Side-chain swaps in a minibinder against a bacterial DUF1801 domain-containing protein

A tryptophan on a loop marked one side of the site on this target, a bacterial DUF1801 domain-containing protein. From there the surface ran across strands bearing methionine and tyrosine to a helix near the C-terminus. The starting 66-residue minibinder lay against it mainly through its second helix, with some contact from its third. All structures and binding changes described here were computed, and none was measured.

Target sequence: MASSKASTVAAYLDELPPDRRKAISSVRSLVRKHIPKGYSEGMGWGMITWHIPLSDYPDTYNGQPLCYVALAAQKNYCSLYLMGVYGDPAREKVLKDGFTNAGKKLDMGKSCVHFKSADDLPLDVIGDVIAGMPPEKLIAAIERAHGKKRSARKRVS

Starting binder sequence: GEEKEVKKLKKMLKAFKTKKMSKDEIQELLFQIEAQYLFGENLSDELEKLYEQMLDVLYKKYKKLQ

This is the structural model for those sequences.
Amino acid sequence: MASSKASTVAAYLDELPPDRRKAISSVRSLVRKHIPKGYSEGMGWGMITWHIPLSDYPDTYNGQPLCYVALAAQKNYCSLYLMGVYGDPAREKVLKDGFTNAGKKLDMGKSCVHFKSADDLPLDVIGDVIAGMPPEKLIAAIERAHGKKRSARKRVS
Amino acid sequence: GEEKEVKKLKKMLKAFKTKKMSKDEIQELLFQIEAQYLFGENLSDELEKLYEQMLDVLYKKYKKLQ
């Protein structure tokens, strides 16, 4: 089957089998509850995304809104992508410790946490991690790492 | 060192250009490579160019699956 072409979160959820829809909807609710002000929910890359609108941060490397969290149903699991964890060893430790302390196994992909249901996740810890990086912190971290040189090269396009 | 990292990324870029990839593979790699690029401190010009090329290839492959 081709990748999702849904342009709204509601349409995306309607495409999913009931078990996947339930798992995704539960974690979407968690993200919506904890996501800092300034992120917008939408569809991108065939996934539910929470991103900084281009109107707020237009100078991105590819002209697309900067994505902070993404959530998708995949063939064999669901994936929760946490940009703030990947770039921050302290937050990565908080996440790993959260799974250990809850007696849950962390099934981690390259840039994401895999799950089959919300019960696989330490939801309180994930909520705290999501809440911990407002847009200005994400932008500051990227600009610190990126340096002025990268921004100048992008503008020359 | 950096020579090792450059060689690793060149190998990955070649694989991205030639390998058939599923939607799931492309999505996971896009997010991974984007995170490495965005949070990569003190990347050399060569490493930055390689990351940008990898993201461009992955994006184009994703668009073709649409």

Each trial was built on the current lead, initially the starting design, and compared with it. Swaps always name binder residues.

Trial 1 was Q27M/Y37K. Q27 hydrogen-bonded to target Q74 and the W45 backbone and touched M47, while Y37 rested against target Y61 and H146. The pair was predicted to be severely harmful. No reliable bound arrangement emerged. Losing a polar anchor, an aromatic contact or both could be responsible, but the swaps were not separated.

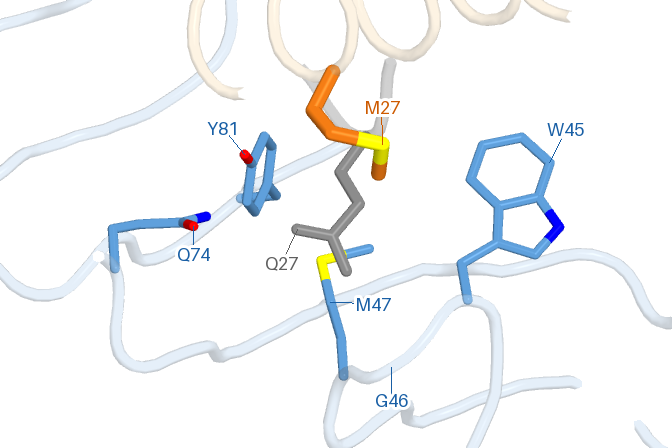
Q27M near target W45, M47 and Q74, with the old side chain gray, the new one orange and target residues blue. The close-ups each come from a single predicted structure, whose polar contacts are dashed; some don't hold up in repeat predictions, and the text doesn't count them.

Trial 2, E34K, reversed the charge of a residue that lay against target Y61 and M83 and hydrogen-bonded to Y61. Predicted binding was essentially unchanged. The lysine only grazed target W45, but binder D56 picked up a hydrogen bond to Y61, which may have compensated.

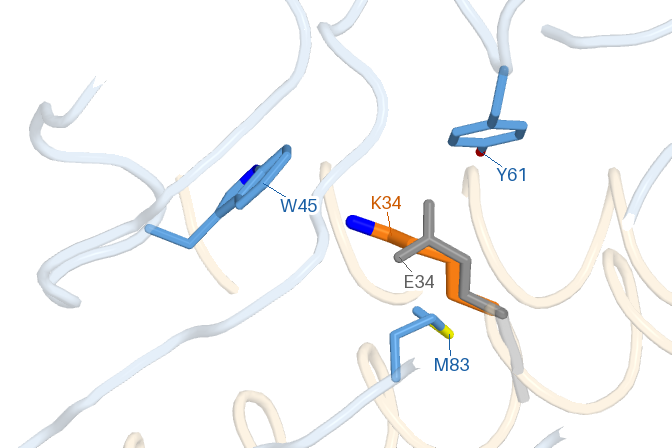
E34K with target W45, Y61 and M83.

Trial 3, Q27N, shortened the amide side chain that reached target W45, M47 and Q74. This was predicted to be harmless. Asparagine kept the bond to the W45 backbone and gave up the rest, suggesting that the longer reach was dispensable.

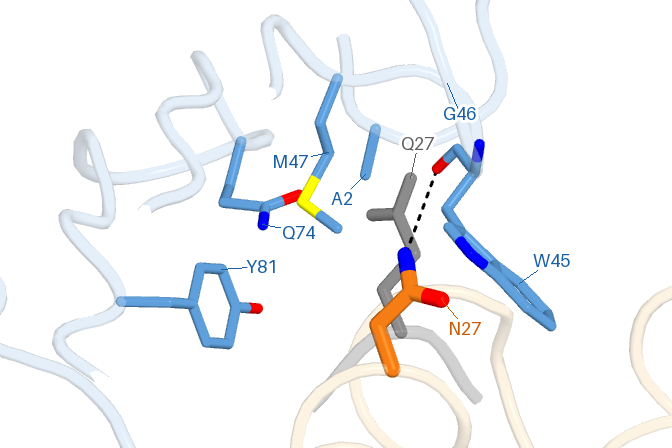
Q27N with target W45, M47 and Q74.

In trial 4, L65I altered a third-helix residue with no stable hold on the target. Affinity was expected to stay about the same. Isoleucine merely brushed target S3, so its different branching probably had little to act on.

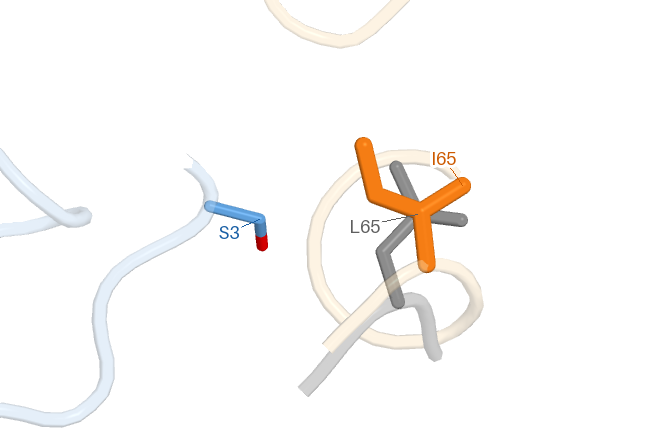
L65I beside target S3.

Trial 5, D24K, replaced a second-helix aspartate that sat against target Q74. The swap was expected to reduce affinity. Lysine touched both Q74 and Y77, while binder Q36 lost its hydrogen bond to target Y86. Placing a positive charge near target K75 may have cost more than the added contact returned.

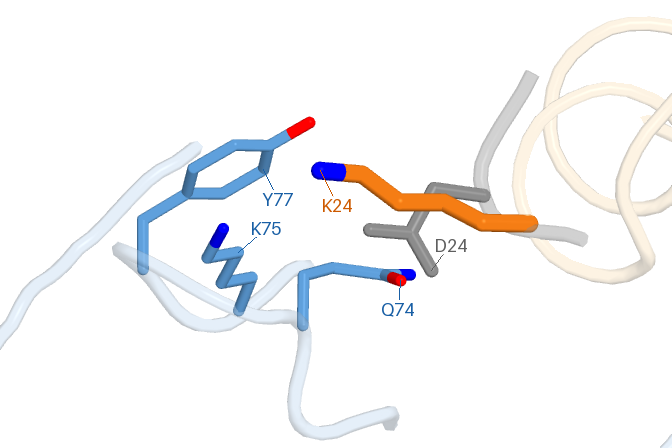
D24K with target Q74, K75 and Y77.

Trial 6, Q66S, trimmed the binder's last residue, which skimmed target S4 and K5. It was predicted to be neutral. Serine kept only a faint contact with K5, consistent with a chain end that contributed little.

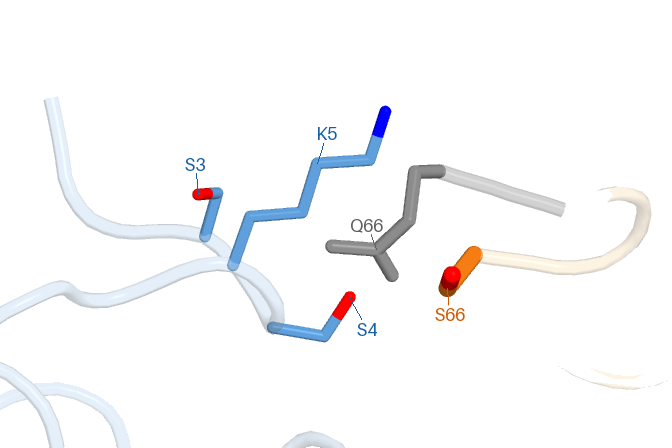
Q66S near target S3, S4 and K5.

Trial 7 was F39L, at the end of the second helix, where phenylalanine met target M83, G87 and I142. The swap was predicted to improve binding, and this design became the current lead. Leucine kept those neighbours and added A141. Nearby, binder L38 reached target L66, and binder Y37 and E48 hydrogen-bonded to target H146, although the Q36 bond to Y86 dropped out. A smaller aliphatic group probably fitted this hydrophobic patch more comfortably than a flat ring.

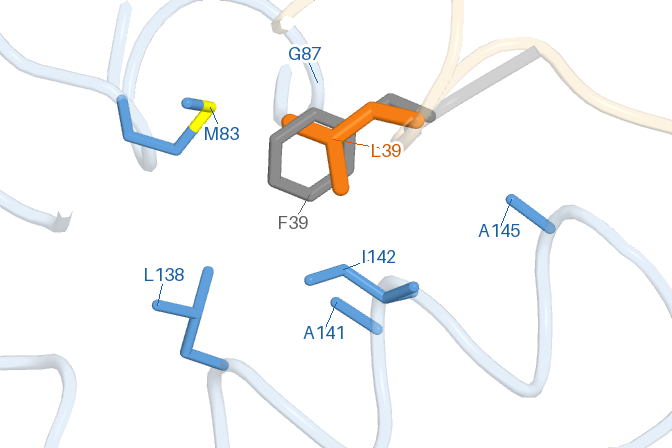
F39L among target M83, G87, A141 and I142.

Trial 8 combined Q32E/E48R. Q32 leaned on target K110, and E48, in the third helix, hydrogen-bonded to target H146. Together the swaps were expected to enhance affinity, and both were carried forward. E32 touched S111 as well as K110, while R48 kept a bond to H146 and also lay against it. An acid beside a lysine and an arginine along a histidine ring are both plausible gains, so neither swap could take the credit alone.

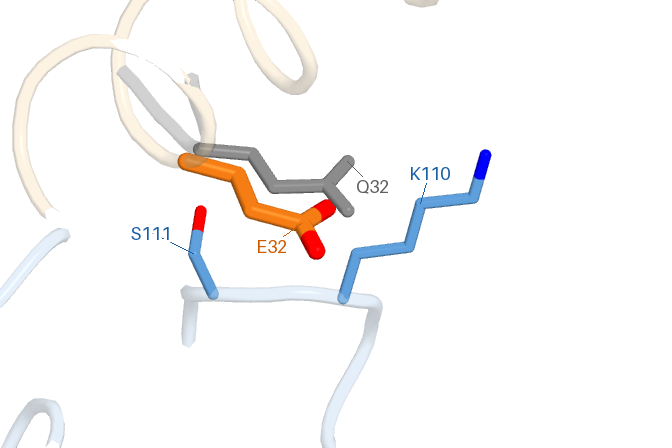
Q32E beside target K110 and S111.

Trial 9, L29T, put a small polar residue at a second-helix position with no lasting target contact. The prediction was that it would be harmless. Threonine did not engage the target either, which likely explains the tolerance, although the contacts of nearby binder F31 shifted.

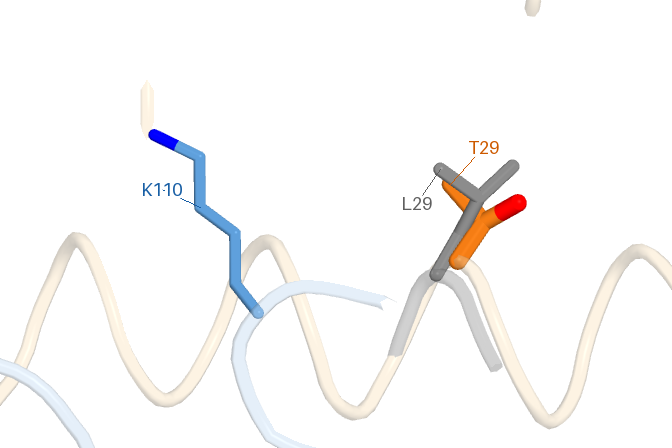
L29T near target K110.

Trial 10, Y62Q, removed a third-helix ring that rested on target W45 and hydrogen-bonded to the backbone of W45 and G46. This was expected to hurt. Glutamine still touched W45 but made neither bond, and binder E28 lost its bond to target H114. The cost could have come from the missing ring or the missing hydroxyl.

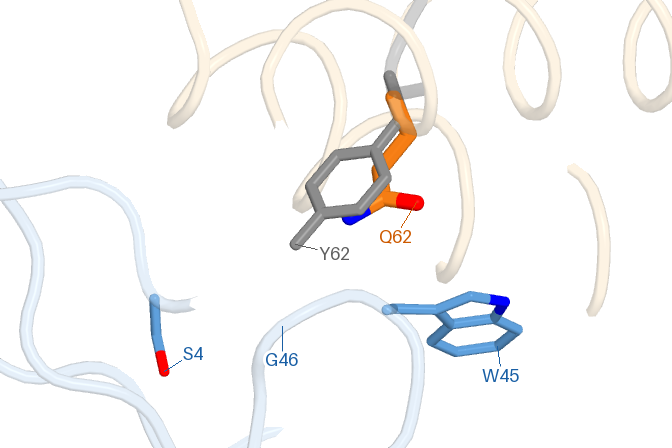
Y62Q with target W45 and G46.

In trial 11, Q36V replaced a glutamine that lay on target Y86 and hydrogen-bonded to it in some models. The swap was predicted to be helpful and joined the current lead. Valine touched both Y86 and K110. Binder F31 also resettled, leaving target L82 and M83 for M47 and C67 and bonding through its backbone to S111. A compact nonpolar group may have suited the tyrosine ring and the lysine's carbon chain, letting the helix seat better.

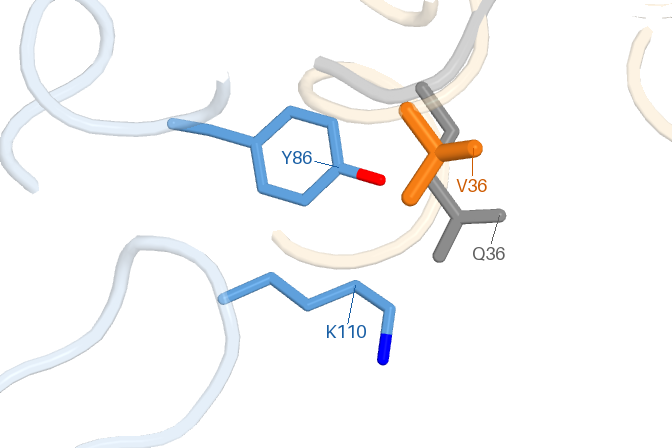
Q36V with target Y86 and K110.

Trial 12, F31M, changed the central residue nestled among target M47, C67, A70 and Y81. Little change in affinity was expected. Methionine lost A70 but kept the others, along with the backbone bond to S111. A flexible hydrophobic chain apparently filled this space about as well as a ring.

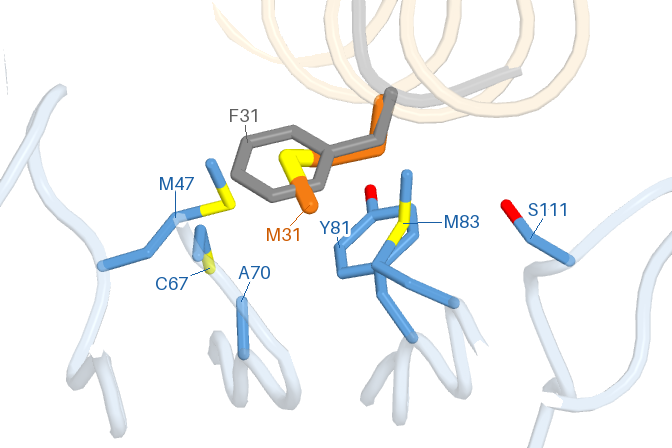
F31M among target M47, C67, A70, Y81 and S111.

Trial 13, N42G, removed a loop side chain that just reached target K149. It was expected neither to help nor to hurt. Glycine came only lightly against A145, and the position seemed too peripheral to matter.

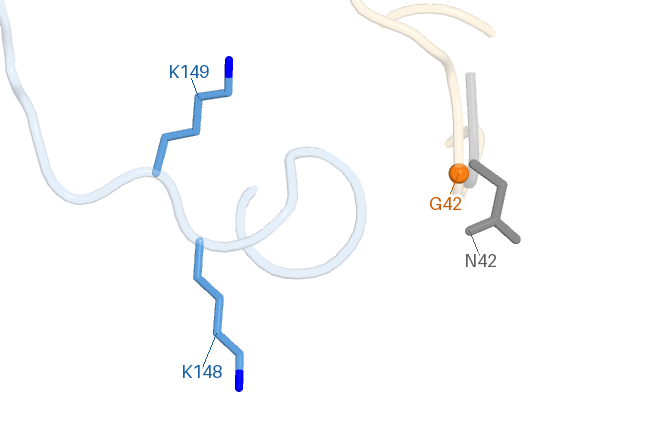
N42G near target K148 and K149.

Trial 14 was E32Y. In the current lead, E32 sat against target G109 and K110 and hydrogen-bonded to S111 and to the backbone from K110 through C112. The swap was predicted to impair binding. Tyrosine touched K110 and S111 without making those bonds, and binder E28 lost its bonds to target Y77 and H114. A carboxylate can accept hydrogen bonds from consecutive backbone amides, an arrangement the bulky ring probably could not reproduce.

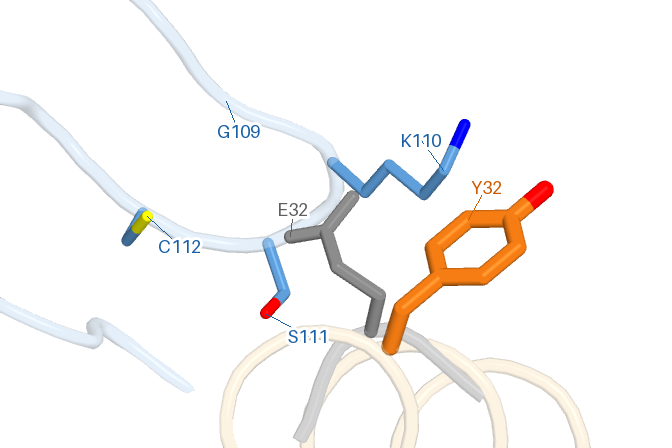
E32Y against target G109, K110, S111 and C112.

Trial 15, Y62F, took only the hydroxyl from the tyrosine that lay on target W45 and bonded to the W45 and G46 backbone. This was predicted to be harmless. Phenylalanine stayed on W45 without those bonds. Since glutamine had lost them too and fared worse, the aromatic ring was probably what mattered.

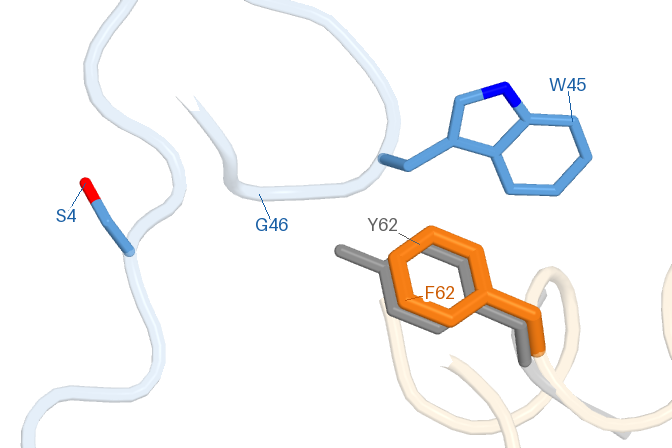
Y62F with target W45 and G46.

Trial 16, E28H, replaced a glutamate hydrogen-bonded to target Y77 and H114. Predicted affinity hardly moved. Histidine bonded to Y81 and touched C112 instead, apparently trading one set of polar contacts for a comparable one.

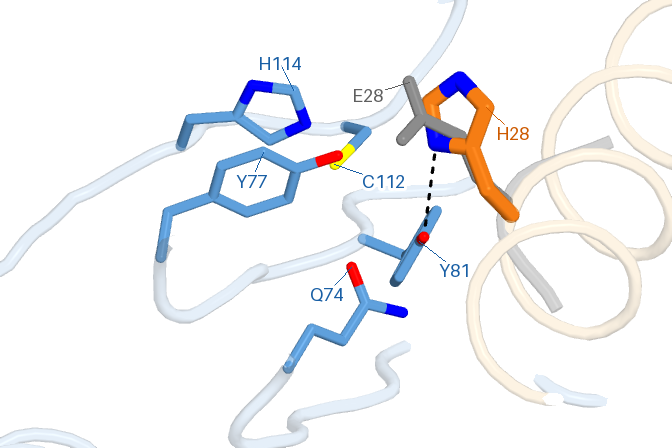
E28H among target Y77, Y81, C112 and H114.

The best design overall came from trial 11 and carried Q32E/Q36V/F39L/E48R. It was predicted to bind far better than the starting design, with a confidently modelled interface.

Final binder sequence: GEEKEVKKLKKMLKAFKTKKMSKDEIQELLFEIEAVYLLGENLSDELRKLYEQMLDVLYKKYKKLQ

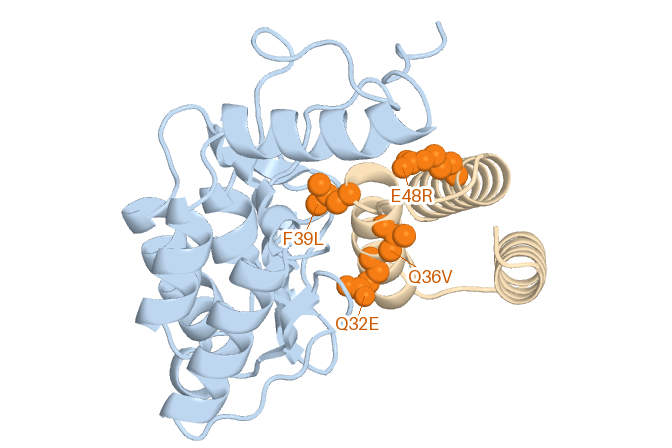
The final complex, with the target pale blue, the binder pale orange and side chains that differ from the start as orange spheres.

The predictions favored a second helix with a hydrophobic middle and polar anchors beside it. That meant phenylalanine or methionine at binder position 31 against target M47, C67 and Y81, valine rather than glutamine at 36 against Y86, and leucine rather than phenylalanine at 39 against M83, A141 and I142. Glutamate was favored at 32, facing the target backbone from K110 to C112, though it arrived together with R48, which lay by target H146. Position 62 called for an aromatic ring on target W45, with the hydroxyl optional. Either amide served at 27, and glutamate or histidine at 28, while 29, 34, 42, 65 and 66 tolerated the swaps tried. The changes the predictions argued against were lysine in place of aspartate at 24, tyrosine at 32, glutamine at 62 and, most strongly, the combination Q27M/Y37K.